The starting design is a nanobody that sits on the UV DNA damage endonuclease (UvsE) of Deinococcus radiodurans through its CDR2 and CDR3 loops and part of its framework. All structures and binding changes here are computed predictions, not observations.

Target sequence: MTSACEAVPQLGLVCLTVGPEVRFRTVTLSRYRALSPAEREAKLLDLYSSNIKTLRGAADYCAAHDIRLYRLSSSLFPMLDLAGDDTGAAVLTHLAPQLLEAGHAFTDAGVRLLMHPEQFIVLNSDRPEVRESSVRAMSAHARVMDGLGLARTPWNLLLLHGGKGGRGAELAALIPDLPDPVRLRLGLENDERAYSPAELLPICEATGTPLVFDAHHHVVHDKLPDQEDPSVREWVLRARATWQPPEWQVVHLSNGIEGPQDRRHSHLIADFPSAYADVPWIEVEAKGKEEAIAALRLMAPFKKD

Starting nanobody: EVQLVESGGRLVRTGGSLRLSCAASGFTFSDYTMAWFRQAPGKEREVVAAIHLSSRSTWHSDFVKGRFTISRDNAKNTVYLQMNSLKPEDTAVYYCAARSQVERTEQTDAESYEYWGQGTQVTVSS

Backbone model:
């Protein structure tokens, strides 16, 4: 048990392990479309059942390795948001008891869950069909979080970047109209190009949406020398103020493969920003996954005894 | 020296099927999102479908939903577009495009794509 004066951030595992312990099954759209309706149902039932079992194993893995934050894969239930085909929704409904039990495994172990769906999701797109498909995709992810028994709060975050650049006013205007399971969990993260933390902050304040600060993205966007720039601490504190309660604050941690300006994520984290030392929750965005977490635990300020 | 080479475009009758292929070289194919765009005479280039590097996440425009399916084979560095139930309004030059996963811009915008093929003509007769 650590005192409040000696508490260190909780390091989060992202989606899967490098090792074999947490790996999910998939199916491609082309394979899926080659199946008859009965074959689709059987395929998804088998696939979803298997992935729910793997989620239960992921909860055990997190507990065994003192991991208290886990990012769910947004690809756990393929075809769930497929327009014109409700097979995935029906199968997931059939598996509701197993899904809820998997969710309880995480919460009973004290593991916070969140999701960062990005692929083809742009809520403020200037194309109506992209906006429509984006809401459908986000609603499917929120349905998964509801099925896991997760509270509709930013404790169980659905995280996005700001979307299409130059459309911050449109983003602020649409957030209040999002479906409640999505809106109540929504967070926004700064990126390397379209939205700086300065551009997102007024949107977050106007809509009551937490800001997830990413120092690596900030350094790239502003062309700063590294993550020790004084503005990094400034943005940690400003982002914290958007969280209610502030103890729920999440930040993202990554290093560039070839230096601070490289947007590609390294295998391990060699440079931990000093500004992050008092942040309660950190998602570790390193290709080394659990290996990166283990390596970080050997560095200041982390001292696991 | 990045190359994207489309093939398979030809004249087909309404209701017919066609499969387009795009062979890629000069970059690590499995690190790229791939897409098909099309451009009819006198019209702007428009996105048809896109596929994430994982092959698990795809997007199709509303005007091709249920009729076209994008797929990829990372072992062959190839992306495909299966086109079924073709209509005369599908007549266009079809372009293959690639974008890096480090890009955060909208994946349906042509401006977010770094590499482009020369295009293959699809003509659908009534």
């Amino acid at each position: 048990m650590t005192s409040a004066c000696e508490a260190v951030p909780q390091l989060g595992l992202v989606c899967l392990t490098v090792g074999p312990e947490v790996r999910f099954r998939t199916v491609t759209l082309s394979r899926y479309r080659a199946l008859s309706p009965a074959e689709r149902e059987a395929k998804l039932l088998d696939l979803y059942s298997s992935n729910i079992k793997t989620l239960r194993g992921a909860a055990d893995y997190c507990a065994a390795h003192d991991i208290r934050l886990y990012r769910l894969s947004s690809s756990l239930f393929p075809m769930l948001d497929l327009a014109g085909d409700d097979t995935g929704a029906a199968v997931l409904t059939h598996l509701a008891p197993q899904l809820l039990e998997a969710g309880h495994a995480f919460t009973d172990a004290g593991v916070r869950l969140l999701m960062h769906p990005e692929q083809f999701i742009v809520l403020n797109s200037d194309r109506p069909e992209v906006r429509e498909s984006s809401v459908r995709a986000m609603s499917a992810h929120a349905r998964v979080m509801d099925g896991l028994g997760l509270a509709r709060t930013p404790w169980n975050l659905l995280l996005l970047h700001g979307g299409k650049g130059g459309r911050g006013a449109e983003l602020a205007a649409l957030i209040p109209d999002l479906p409640d399971p999505v809106r109540l969990r929504l967070g926004l993260e700064n990126d390397e190009r379209a939205y700086s933390p300065a551009e997102l902050l007024p949107i977050c304040e106007a809509t009551g949406t937490p800001l997830v600060f990413d120092a690596h993205h900030h350094v790239v966007h502003d062309k700063l020398p590294d993550q020790e720039d004084p503005s990094v601490r400034e943005w940690v504190l400003r982002a914290r103020a958007t969280w209610q309660p502030p103890e729920w604050q999440v930040v993202h941690l990554s290093n560039g493969i070839e230096g601070p300006q490289d947007r590609r994520h390294s295998h391990l984290i060699a440079d931990f920003p000093s500004a992050y030392a008092d942040v309660p929750w950190i998602e570790v965005e390193a290709k080394g996954k659990e290996e990166a977490i283990a390596a970080l635990r050997l560095m200041a300020p982390f001292k696991k005894d | 020296e990045v190359q994207l080479v489309e093939s398979g475009g030809r004249l087909v009758r309404t209701g017919g099927s066609l499969r387009l292929s795009c062979a890629a070289s000069g970059f690590t194919f499995s690190d790229y999102t791939m897409a098909w765009f099309r451009q009819a005479p006198g019209k702007e280039r428009e996105v048809v479908a896109a596929i994430h590097l994982s092959s698990r996440s795809t997007w199709h425009s509303d005007f091709v939903k249920g009729r076209f399916t994008i797929s990829r084979d990372n072992a062959k560095n190839t992306v495909y577009l299966q086109m079924n139930s073709l209509k005369p309004e599908d007549t266009a030059v079809y372009y293959c495009a690639a974008r890096s996963q480090v890009e955060r811009t909208e994946q349906t915008d042509a401006e977010s794509y770094e590499y482009w093929g020369q295009g293959t003509q699809v003509t659908v007769s009534s």

Numbering runs sequentially along each chain, not by an antibody scheme. CDR2 gathers around the target's Phe120, while CDR3 reaches charged target residues including Lys164, Glu192 and Arg263. Each variant is built on the best design so far, the incumbent.

## Position 109

With glutamate in place of the binder's Asp109, predicted recognition of the target is poorer than in the starting design. The aspartate forms salt bridges with the target's Arg127 and Lys164. Glutamate keeps the charge but adds a carbon, which may spoil the fit, though the variant's pose is too uncertain to tell.

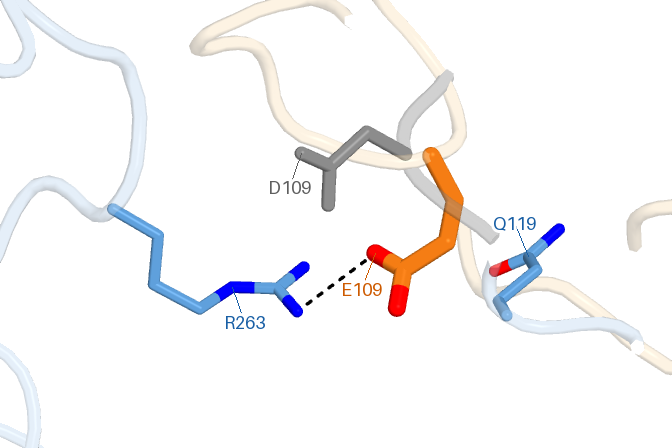
Glutamate (orange) in place of Asp109 (gray), with target Gln119 and Arg263 (blue) and the old binder laid onto the new pose. Dashes in these pictures mark polar contacts in a single prediction; the text counts only contacts that most of the models share.

## Alanine at 106

Alanine in place of the binder's Glu106 is predicted to be highly detrimental to binding. The glutamate rests against the target's Val122, hydrogen-bonds to its Ser125 and pairs with its Lys164. A methyl group can supply neither polar interaction, and no reliable pose emerges.

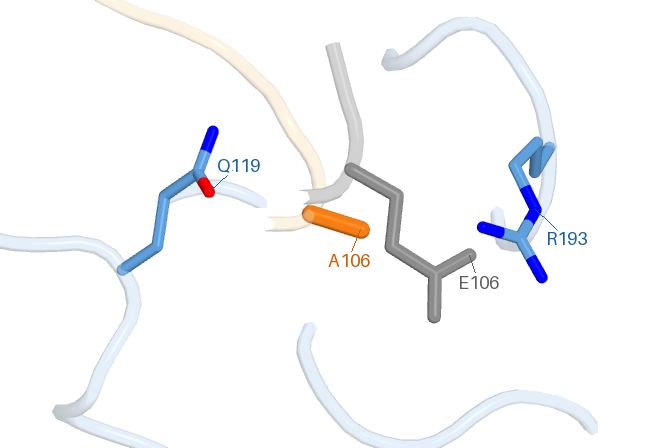
Alanine in place of Glu106, with target Gln119 and Arg193 and the old binder overlaid on the new pose.

## Aspartate at 106

Here aspartate in place of Glu106 raises predicted binding, and the mutation is carried forward. The shorter acid still touches the target's Val122 and hydrogen-bonds to its Ser125, but gives up the Lys164 salt bridge. Elsewhere, two like-charge pairs separate, including binder Asp109 and target Asp126, so reduced repulsion may contribute.

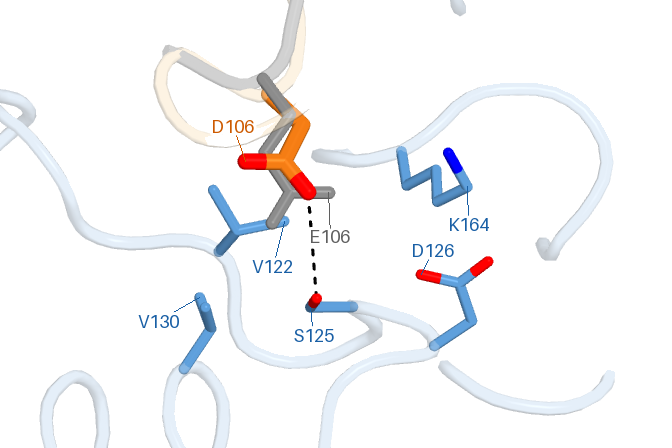
Aspartate in place of Glu106, with target Val122, Ser125, Asp126 and Lys164.

## Threonine at 106

Where threonine goes in place of Asp106, the binder's modelled affinity falls steeply. The variant cannot be placed with confidence. Although threonine could in principle hydrogen-bond to the target's Ser125, it is neutral like alanine, which suggests that this position needs a carboxylate.

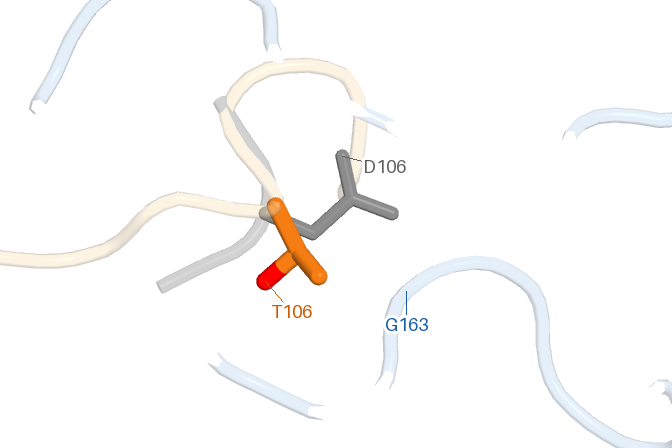
Threonine in place of Asp106, with target Gly163 and the old binder overlaid on the new pose.

## Valine at 59

Valine in place of the binder's Trp59 is predicted to reduce affinity sharply compared with the incumbent. Tryptophan lies against the target's Phe120, Glu129 and Val130, and in the starting design hydrogen-bonds to its Ser133. Valine is probably too small to span that surface, and the variant has no dependable pose.

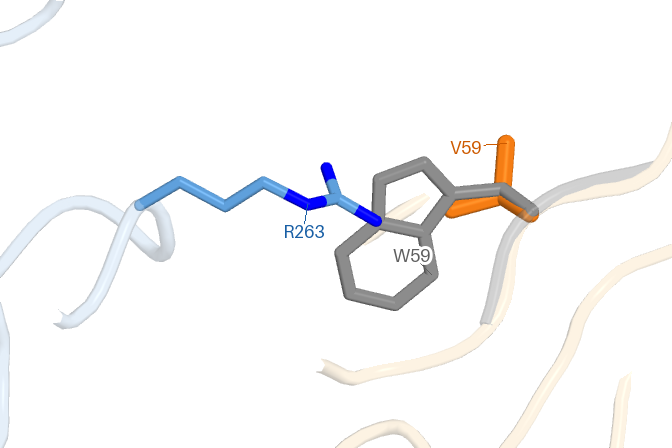
Valine in place of Trp59, with target Arg263 and the old binder overlaid on the new pose.

## Histidine at 102

With histidine in place of the binder's Val102, computed recognition is about equal to that of the incumbent, which stays. Both residues touch the target's Arg263 and Arg264, and histidine adds a hydrogen bond to the Arg263 backbone. The binder's His52, Trp59 and Ser61 lose hydrogen bonds, however, so gains and losses may cancel.

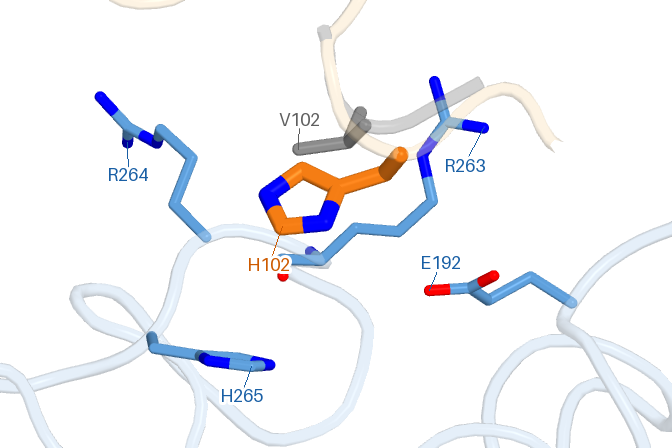
Histidine in place of Val102, with target Glu192, Arg263, Arg264 and His265.

## Tyrosine at 102

Tyrosine in place of Val102 is predicted to benefit binding, and this variant becomes the incumbent. Tyrosine keeps both arginine contacts and extends to the target's His265, packing against it and hydrogen-bonding to its backbone. Aromatic rings sit well against arginine, and the longer reach may explain the advantage over valine and histidine.

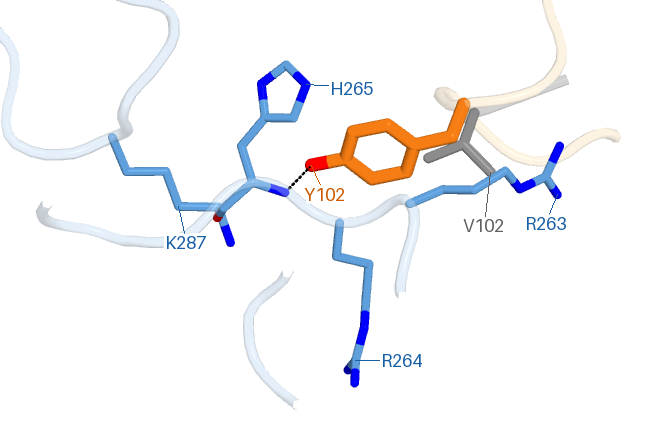
Tyrosine in place of Val102, with target Arg263, Arg264, His265 and Lys287.

## Histidine at 59

Here histidine in place of the binder's Trp59 greatly lowers predicted binding. As with valine, no trustworthy pose remains. A small aromatic ring is apparently not enough: the target patch formed by Phe120, Glu129 and Val130 seems to need tryptophan's broad, largely nonpolar face.

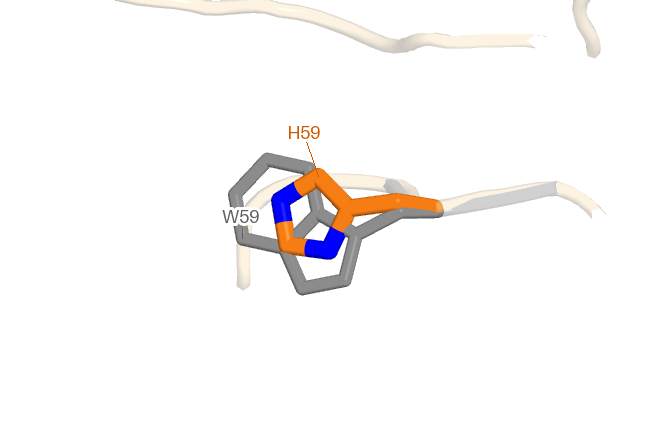
Histidine in place of Trp59, with the old binder overlaid on the new pose and no target residue near enough to draw.

## Position 107

Where phenylalanine goes in place of the binder's Gln107, expected affinity climbs, and the mutation is kept. Glutamine touches the target's Phe120 and hydrogen-bonds to its Glu118 backbone. Phenylalanine loses that bond but packs against both Phe120 and Val122, plausibly a better match for these nonpolar side chains. Next door, binder Asp106 gains a salt bridge with target Lys164.

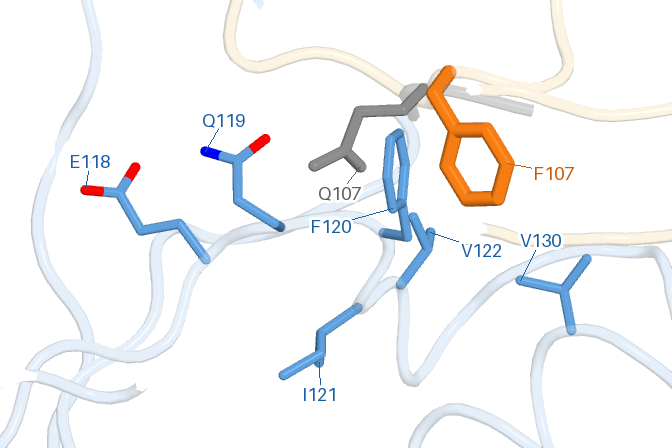
Phenylalanine in place of Gln107, with target Glu118, Phe120, Val122 and Val130.

## Positions 52, 59 and 107

Methionine in place of His52, aspartate in place of Trp59 and valine in place of Phe107 are together predicted to reduce affinity far below the incumbent's. All three outgoing binder rings touch the target's Phe120, and without them the pose is uncertain. Losing Trp59 is a likely contributor, given the earlier variants, but the effects cannot be separated.

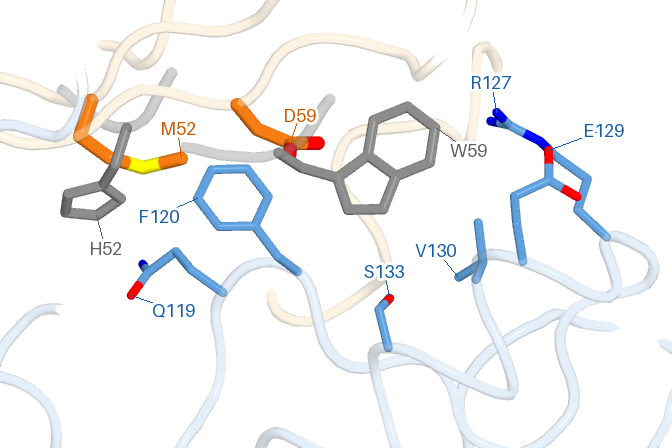
Aspartate in place of Trp59 and methionine in place of His52, with target Gln119, Phe120, Glu129 and Val130.

## Positions 51, 52 and 107

With arginine in place of Ile51, leucine in place of His52 and histidine in place of Phe107, the binder's predicted recognition is far poorer than the incumbent's. Leucine keeps its packing but loses the hydrogen bond to target Gln119. Histidine retains target Phe120 but not Val122, and arginine only grazes the target. Any of these changes could contribute to the drop.

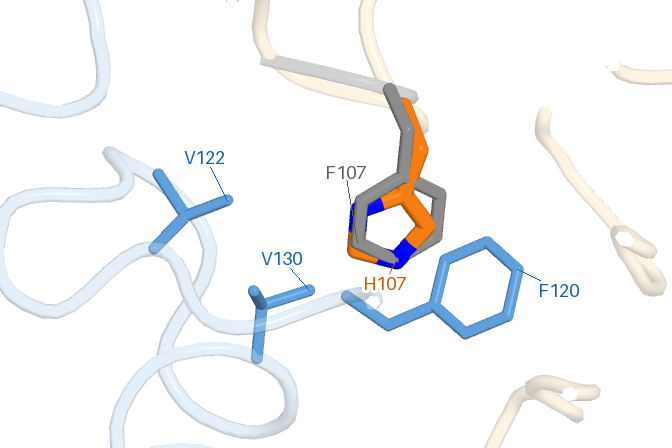
Histidine in place of Phe107, with target Phe120, Val122 and Val130.

## Positions 52, 58 and 105

Applied to this binder, asparagine in place of His52, isoleucine in place of Thr58 and phenylalanine in place of Thr105 are predicted to be very detrimental to binding. The nanobody adopts a different pose. Position 105, previously peripheral, now presses against target residues including Glu192, His217 and His265. Asparagine hydrogen-bonds to target Glu118 instead of Gln119, and position 58 stays marginal. The new contacts apparently do not make up for the rearrangement, and no single mutation can be blamed.

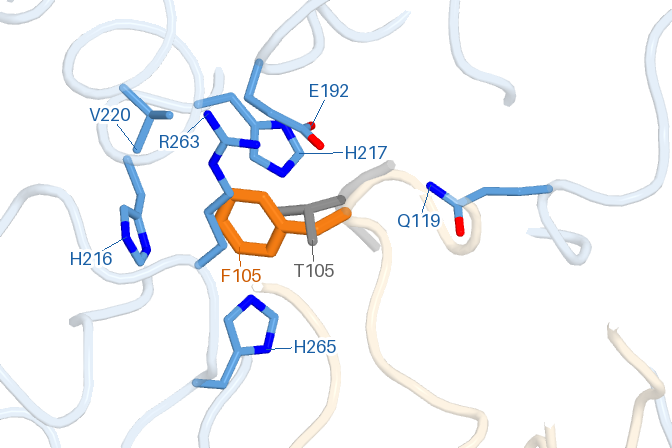
Phenylalanine in place of Thr105, with target Glu192, His216, His217 and His265 and the old binder overlaid on the new pose.

## Positions 52, 53 and 104

Here serine in place of His52, tryptophan in place of Leu53 and lysine in place of Arg104 raise the nanobody's computed binding, and all three are kept. Serine still touches the target's Gln119 and Phe120, without histidine's hydrogen bond, while tryptophan only brushes Gln119. Lysine preserves the salt bridge to target Glu192, but loses arginine's bridge to Glu118 and hydrogen bond to His217. These contacts do not explain the gain, which belongs to the set as a whole.

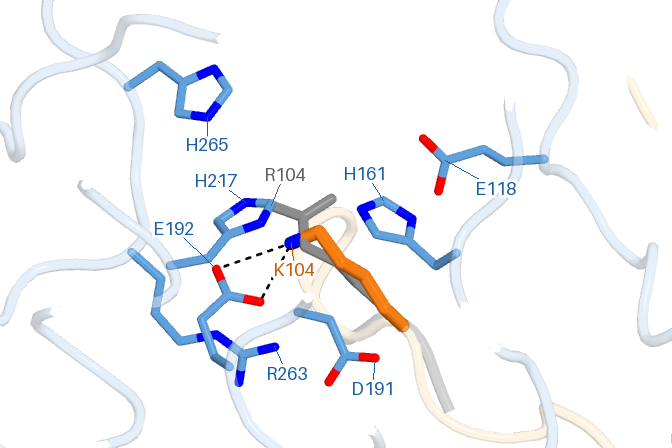
Lysine in place of Arg104, with target Glu118, His161, Asp191, Glu192 and His217.

## Position 51

Where histidine goes in place of the binder's Ile51, modelled affinity drops, and the incumbent stays. Either side chain only skims the target's Phe120, so the effect is probably indirect. Elsewhere, binder Ser57 loses contact with target Gln119 and hydrogen bonds are both gained and lost, leaving no clear cause.

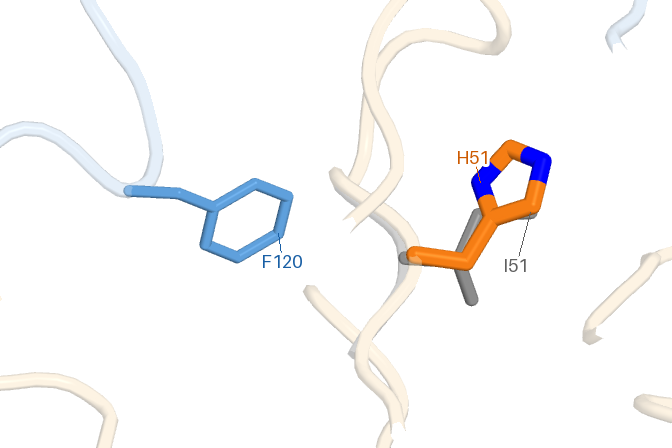
Histidine in place of Ile51, with target Phe120.

## What the predictions favor

The best design carries Ser52, Trp53, Tyr102, Lys104, Asp106 and Phe107. It is predicted to bind far better than the start, with a confidently modelled interface.

Final nanobody: EVQLVESGGRLVRTGGSLRLSCAASGFTFSDYTMAWFRQAPGKEREVVAAISWSSRSTWHSDFVKGRFTISRDNAKNTVYLQMNSLKPEDTAVYYCAARSQYEKTDFTDAESYEYWGQGTQVTVSS

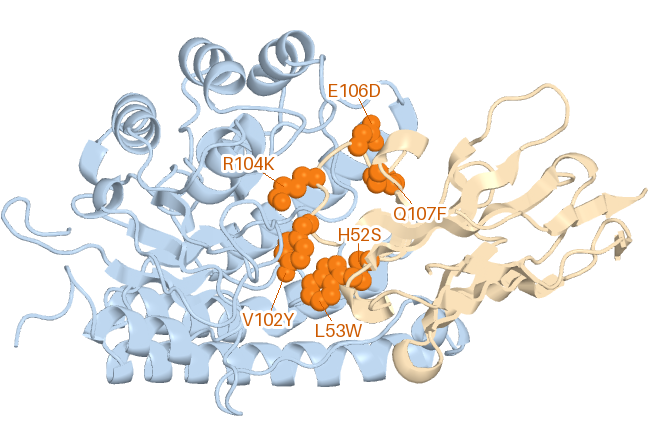
The final complex, with the target pale blue, the binder pale orange and side chains that differ from the start as orange spheres.

The predictions favor large aromatic side chains around the target's Phe120: tryptophan at binder position 59 and phenylalanine at 107. Tyrosine at 102 suits the target stretch from Arg263 to His265. Near the target's Lys164 they favor short acids, with aspartate preferred to glutamate at both 106 and 109. The best design also pairs binder Glu103 with target Arg193 and Arg263, and keeps a positive charge at 104 facing target Glu192, although Lys104 is supported only together with Ser52 and Trp53.

They argue against shrinking the binder's Trp59, neutralizing position 106, lengthening Asp109 or putting histidine at 51. Extra contacts that come with a changed pose also deserve caution.